# A nanobody against a UspA domain

The target is a UspA domain-containing protein, of the universal stress protein family. The site combines a helical face, a neighbouring strand and loops rich in charged residues. Every structure and outcome here comes from prediction, and no binding has been measured.

Target sequence: MPGSPRDLDAILAPIDGSDCSFRALEFATGMAAQYDATLDVVHVTDEESAATDDLRTRARTLLDAAAIPTDLEVVEELDLEFRPAEQVGKTVLHLVTDRGYDHVVMGHHGSGTFERALIGSAAETVVEADRVPVTIVP

Starting nanobody: EVKLVESGGGLVQPGGSLRLSCAASGSDPSLSLMGWYRQTPGKQRDLVADILGDDLTFYGDSVKGRFTISRDNTKNTVYLQMNSLKPEDTAVYYCYGHKNLRDKYWGQGTQVTVSS

Backbone model:
Amino acid sequence: MPGSPRDLDAILAPIDGSDCSFRALEFATGMAAQYDATLDVVHVTDEESAATDDLRTRARTLLDAAAIPTDLEVVEELDLEFRPAEQVGKTVLHLVTDRGYDHVVMGHHGSGTFERALIGSAAETVVEADRVPVTIVP
Amino acid sequence: EVKLVESGGGLVQPGGSLRLSCAASGSDPSLSLMGWYRQTPGKQRDLVADILGDDLTFYGDSVKGRFTISRDNTKNTVYLQMNSLKPEDTAVYYCYGHKNLRDKYWGQGTQVTVSS
Repeated sequence: MPGSPRDLDAILAPIDGSDCSFRALEFATGMAAQYDATLDVVHVTDEESAATDDLRTRARTLLDAAAIPTDLEVVEELDLEFRPAEQVGKTVLHLVTDRGYDHVVMGHHGSGTFERALIGSAAETVVEADRVPVTIVP
Repeated sequence: EVKLVESGGGLVQPGGSLRLSCAASGSDPSLSLMGWYRQTPGKQRDLVADILGDDLTFYGDSVKGRFTISRDNTKNTVYLQMNSLKPEDTAVYYCYGHKNLRDKYWGQGTQVTVSS
């Protein structure tokens, strides 16, 4: 076996309901298909709500169209009210550490427009940790 | 099953230091994340600091530069070095940890009191 190749076997796509995060999810489905990788989709929240159900529905539609049998996993985080983007980024890194994802696909923050997308700010935390390759999708 | 046991709390004067320790024990006590929250009466718990794996640390804004978290994974123990303590640091400090995202554990808490 020549060296330790960095295979693309398992992709994680965190989403927060923003259109940007769903563009990232769509990109991740294409990446998963191209590399024959698994794709897990997560949403980090402190409490499930009707908004969570809307996310499940929208994610299911996209994943079904891509023939990916996985469901949105909702991950509960104890203290999102304080520094929510940092907590989301931390949870993503925790998942990478515990489950061994080798790639993360996330939405970006906008260039000077409506810029409070939670996932975009969480992406900065994940990138700065330097623990896993990350694709940032505009 | 994992059990978290805190030590090192107590009474200290403003400007002083304390070192908290928290040891995980039980069957398979290895935790991917360990850290500390604190709670003052009548308030929600606040993140003090935690550490993921060996060296990825996060701090609450009010303690950055004064507190340092570290861990010894061979002992399944997390440490919190608290320097330049202020009266507003007075709280019950709870050790917590995650084996995975479902399995979460909390210690009993240790009182830290910063008072003249």

Numbering is sequential along each chain rather than by an antibody scheme. Each variant is made from the parent, the best design so far, and compared with it.

## CDR2 and the helical face

Under the p.Leu56Tyr variant, interaction with the target is predicted to be disfavoured. In the parent, CDR2 Leu56 lies against the target's Leu93, Ala129 and Arg131. With tyrosine, the complex cannot be placed reliably. A long, rigid ring may not fit a spot that accommodates leucine, so Leu56 stays.

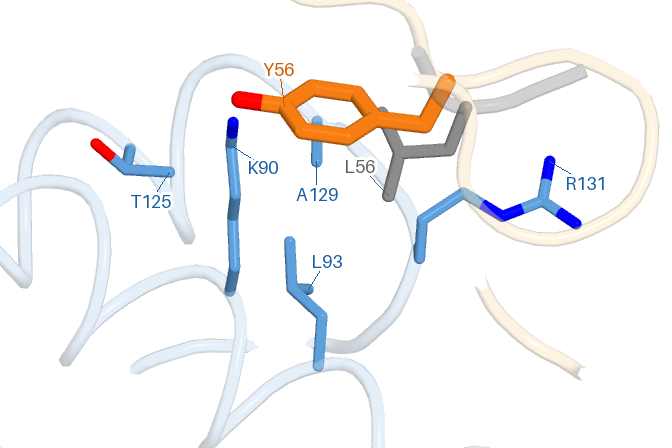
The p.Leu56Tyr mutation near target Leu93, Ala129 and Arg131, with the old side chain gray, the new one orange and target residues blue. In every panel, a dashed line is a polar contact in that particular model; the description keeps to bonds found in a majority of the models.

The binder is changed by p.Leu52Gln and p.Phe58Tyr, and what follows for predicted binding is severe impairment. In the parent's CDR2, Leu52 rests on the target's Leu93 and His94, and Phe58 on its Glu86 and Lys90. Both mutations add polar groups to hydrophobic side chains, and no dependable binding mode emerges. Either could be responsible, and neither is kept.

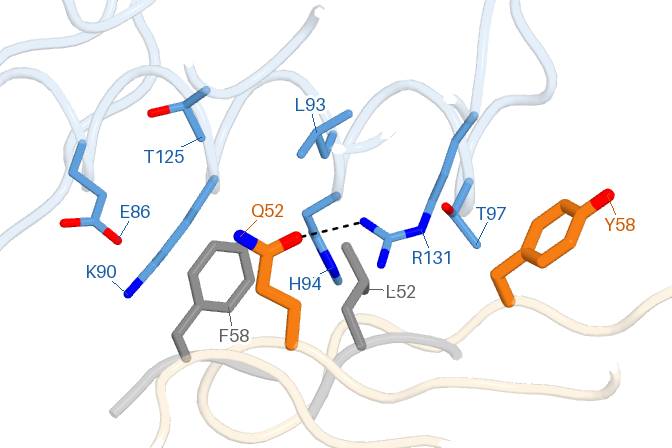
The p.Leu52Gln and p.Phe58Tyr mutations near target Glu86, Lys90, Leu93 and His94.

When it comes to p.Phe58Asn, predicted binding gets much worse. The binder's ring probably covers the aliphatic portions of target Glu86 and Lys90, which a short amide would do poorly. The variant's placement is uncertain, and the parent stands.

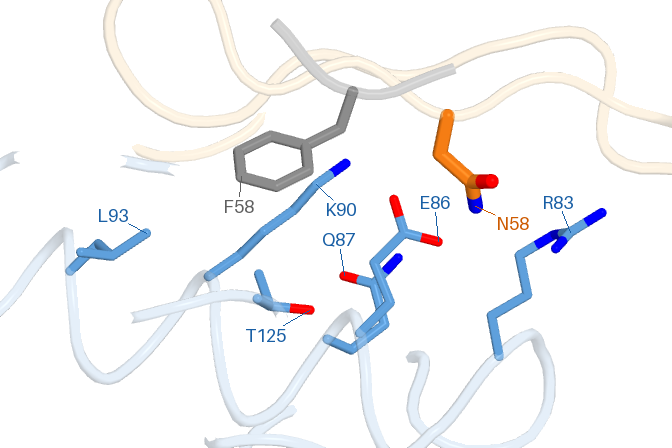
The p.Phe58Asn mutation near target Glu86, Lys90 and Leu93.

## The acidic edge and the adjoining helix

With p.Tyr96Arg and p.Arg102Tyr together, interaction is predicted to be favoured. In CDR3, Tyr96 only grazes the target's Lys90, and Arg102 has no consistent partner. Now Arg96 forms a salt bridge with target Asp79, while Tyr102 hydrogen-bonds to Glu73 on the target's strand. Both suit an acidic surface, though their contributions cannot be separated. This variant becomes the parent.

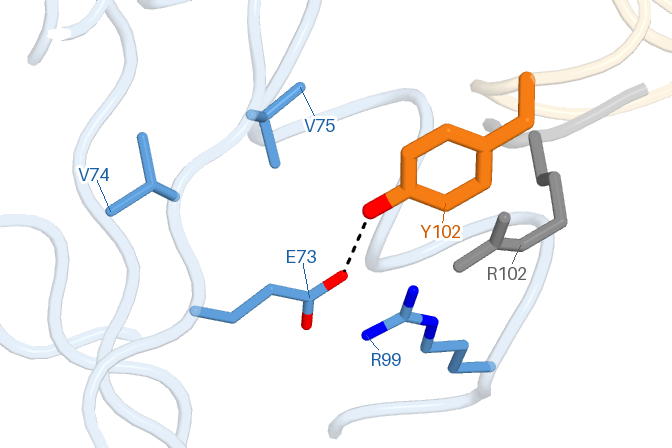
The p.Arg102Tyr mutation near target Glu73, Val74, Val75 and Arg99.

The binder is next changed by p.Leu52Gly, and the computed consequence is a large loss of binding. Leu52 in this parent spans the target's Leu93, His94 and Thr97. Glycine removes that cover and may also loosen CDR2. No convincing complex results, and leucine is retained.

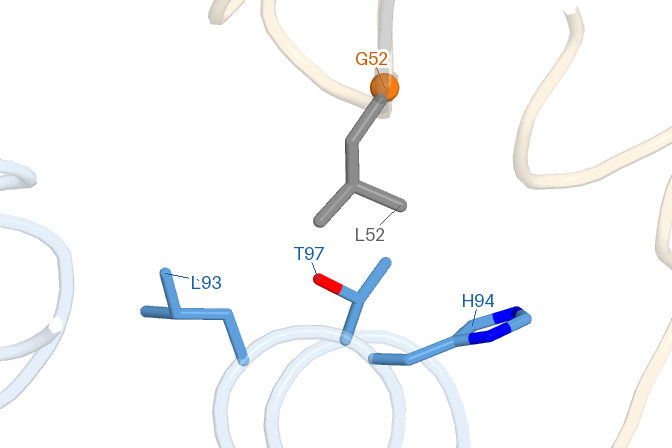
The p.Leu52Gly variant laid onto the parent's pose, near target Leu93, His94 and Thr97.

As for p.Leu101Ile, predicted binding gets better. CDR3 Leu101 sits between strand and helix, touching the target's Val75, His94 and Leu95. Isoleucine keeps these contacts and also reaches target Thr91, while the binder's Leu56 and Phe58 pick up contact with target Leu93. The two side chains are isomers, so shape is the likely cause: branching nearer the backbone may fit this groove or steady the loop. Ile101 is carried forward.

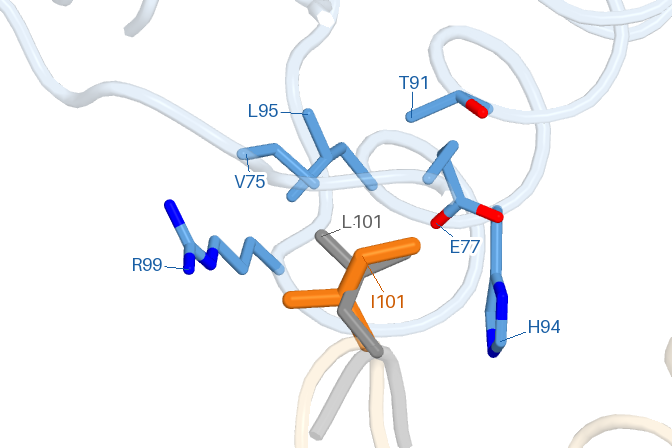
The p.Leu101Ile mutation near target Val75, Thr91, His94 and Leu95.

## Around the target's His94

Under the variant combining p.Ser32Leu and p.Leu33Gln, interaction is expected to be favoured. These CDR1 neighbours trade roles. Ser32 hydrogen-bonds to the target's His94 and Asp98, whereas Leu32 lies across both and Thr97. Leu33 leans on the same histidine, whereas Gln33 hydrogen-bonds to it. The backbone of the binder's Ile101 also gains a hydrogen bond to target His94, as binder His98 loses touch with it. The histidine ring accepts both packing and polar partners, and this arrangement seems to serve it better. Both mutations enter the parent.

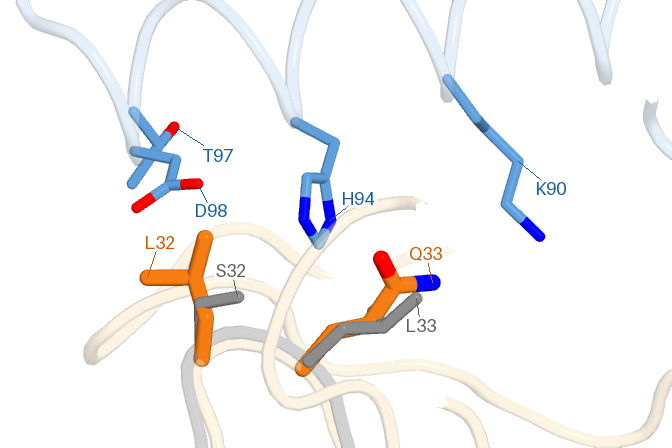
The p.Ser32Leu and p.Leu33Gln mutations near target His94, Thr97 and Asp98.

The binder is changed by p.Leu52Gln alone, and marked impairment of binding is predicted. Leucine's fit over the target's Leu93, His94 and Thr97 gives way to a complex that cannot be positioned with confidence. Since glycine and glutamine both fare badly, the position appears to need hydrophobic bulk. This mutation may suffice to explain the earlier result with p.Phe58Tyr, whose own effect remains unknown. Leu52 stays.

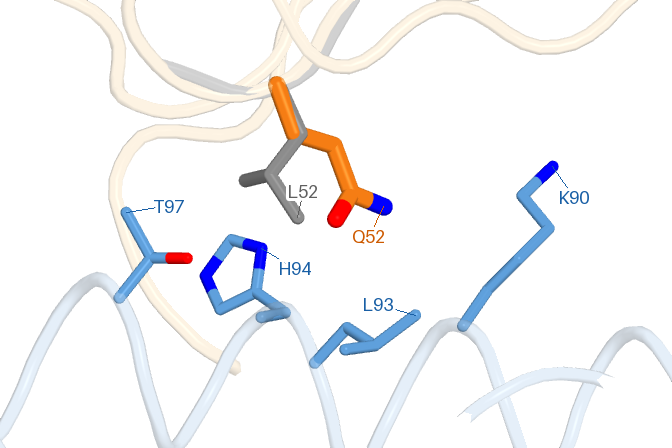
The p.Leu52Gln variant laid onto the parent's pose, near target Leu93, His94 and Thr97.

When it comes to p.Ile101Leu with p.Tyr102Asp, modelled binding gets worse. Leu101 still occupies the groove, but the backbone hydrogen bond to target His94 is gone, and binder His98 returns to that residue. Asp102 gives up tyrosine's hydrogen bond to target Glu73 and finds no lasting partner, as one might expect of a carboxylate near an acidic strand. The pair is dropped.

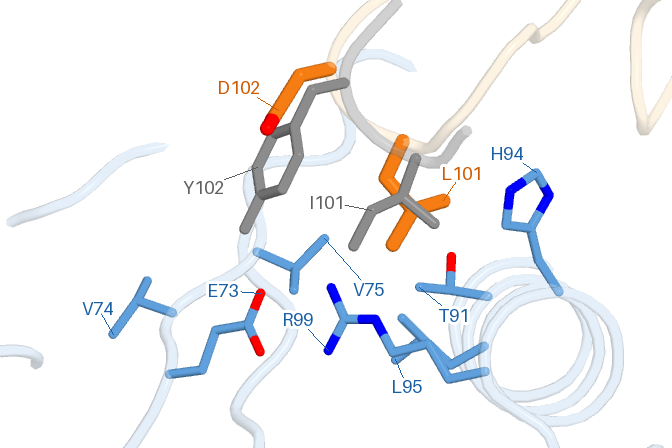
The p.Ile101Leu and p.Tyr102Asp mutations near target Glu73, Val75, His94 and Leu95.

With p.Gln33Leu and p.Asp55Tyr, interaction is predicted to be strongly disfavoured. Leu33 loses the hydrogen bond to target His94 and makes no stable contact in its place. In CDR2, Asp55 holds target Arg131 through a salt bridge and a backbone hydrogen bond, while Tyr55 merely lies against it. The binder's framework Gln44 also leaves target Phe82. Either polar loss could account for the result, and the parent is unchanged.

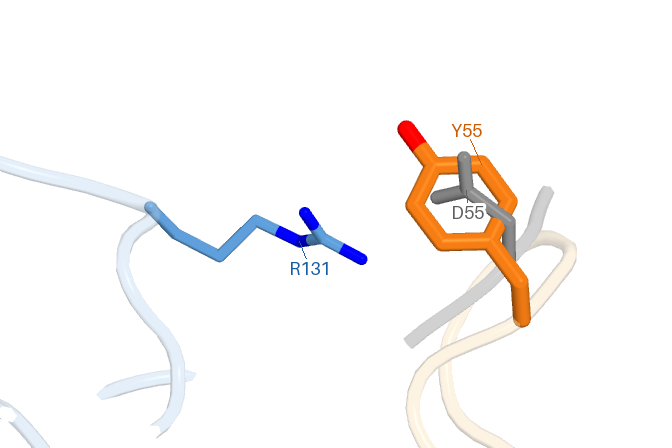
The p.Asp55Tyr mutation beside target Arg131.

The binder is changed by p.Phe58His and p.Ile101Met, and what follows in the prediction is much weaker binding. His58 touches target Glu86 and hydrogen-bonds to Lys90, but gives up Leu93. Met101 keeps the target's Val75 and Leu95 but loses His94. The whole nanobody shifts: its Tyr37 and Leu47 meet the target's Phe82 and Arg83, while its Leu52 slides from target His94 toward Lys90. The new contacts apparently do not repay the looser hold on the helix. Neither mutation can be singled out, and both are discarded.

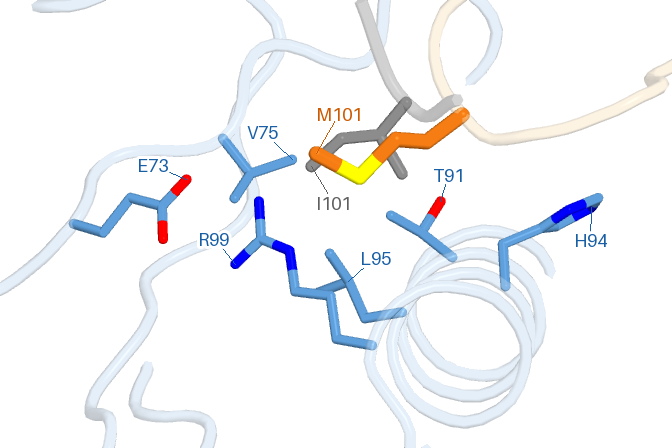
The p.Ile101Met mutation near target Val75, His94 and Leu95.

## The CDR loops from rim to centre

As for p.Asp103Asn, predicted binding stays about where it was. Neither side chain at this CDR3 position makes steady contact with the target, which probably explains why removing the charge matters so little. The parent keeps Asp103.

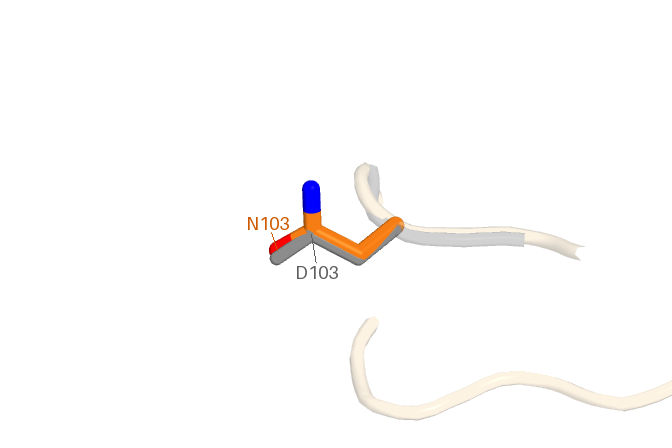
The p.Asp103Asn mutation, with no target residue close enough to be drawn.

Under the p.Leu32Ser variant, interaction is computed to be heavily disfavoured. Serine hydrogen-bonds to target His94 but no longer covers Thr97 and Asp98. The binder's Leu52, Phe58 and Gln44 also lose the target's Thr97, Leu93 and Phe82 respectively, although binder His98 regains target His94. This reversion isolates Leu32: alongside Gln33, its bulk seems to help seat the wider interface. It is retained.

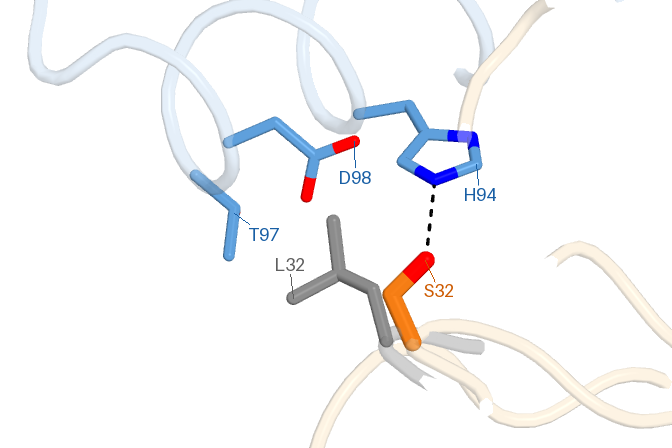
The p.Leu32Ser mutation near target His94, Thr97 and Asp98.

The binder is changed by p.Ile101Leu alone, and impaired binding is the predicted result. Leucine touches the target's Val75, Thr91, His94 and Leu95, but lacks the backbone hydrogen bond to His94. Reaching Thr91 is therefore unlikely to explain isoleucine's advantage, and that advantage predates the hydrogen bond, so shape remains the best inference. Because leucine alone sets the design back, the earlier pairing says little about p.Tyr102Asp. Ile101 stays.

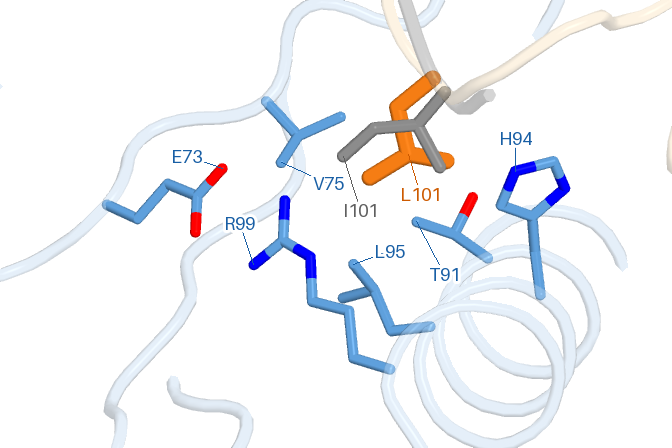
The p.Ile101Leu mutation near target Val75, Thr91, His94 and Leu95.

When it comes to p.Leu56Tyr with p.Asn100Phe, predicted binding gets far worse. Leu56 still nestles among the target's Leu93, Ala129 and Arg131 in the parent, while CDR3 Asn100 just brushes target His94 and Asp98. With both rings present, no reliable complex is found. Tyr56 was already unfavourable alone, so the role of Phe100 is unresolved. Neither is kept.

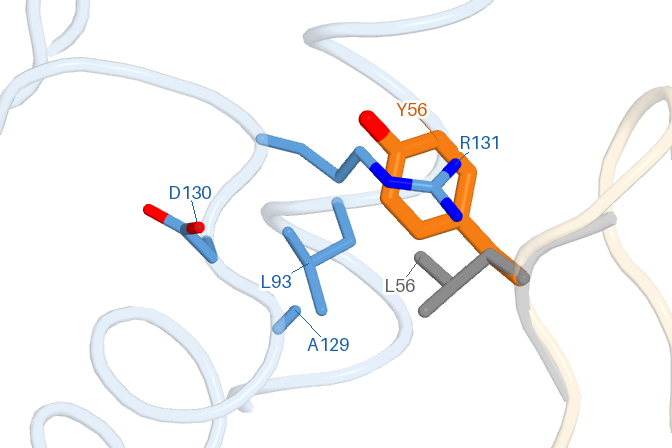
The p.Leu56Tyr mutation laid onto the parent's pose, near target Leu93, Ala129 and Arg131.

## What this surface asks of a binder

The best design carries p.Ser32Leu, p.Leu33Gln, p.Tyr96Arg, p.Leu101Ile and p.Arg102Tyr. It is predicted to bind far better than the starting nanobody, though confidence in its interface is only moderate.

Final nanobody: EVKLVESGGGLVQPGGSLRLSCAASGSDPSLLQMGWYRQTPGKQRDLVADILGDDLTFYGDSVKGRFTISRDNTKNTVYLQMNSLKPEDTAVYYCRGHKNIYDKYWGQGTQVTVSS

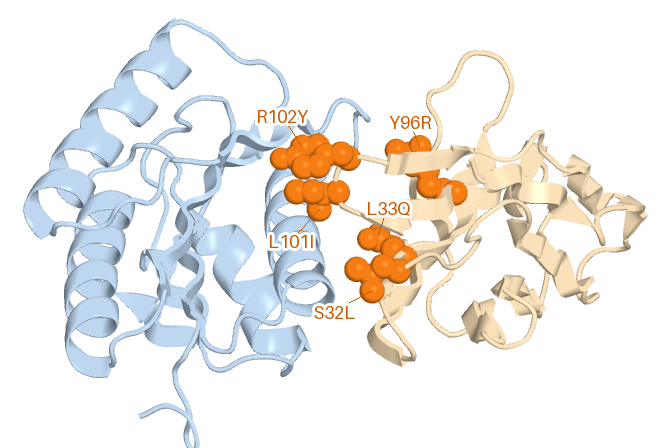
The final complex, with the target pale blue, the binder pale orange and side chains that differ from the start as orange spheres.

The predictions favour close hydrophobic cover of the target's helix from Lys90 to Asp98. The clearest preferences in the binder are leucine at 32, 52 and 56, phenylalanine at 58, and isoleucine at 101, between strand and helix.

Around this core, the favoured design pairs binder Gln33 with target His94, Asp55 with Arg131, Arg96 with Asp79 and Tyr102 with Glu73, though none of these was tested alone. Untested salt bridges also join binder Asp50, Asp61 and Lys104 to target Lys90, Arg83 and Glu77.

The predictions argue against small or polar replacements at binder positions 32, 52 and 58, tyrosine at 56, and leucine at 101. On this target, they suggest, a new hydrogen bond is a poor trade for a well-seated hydrophobic side chain.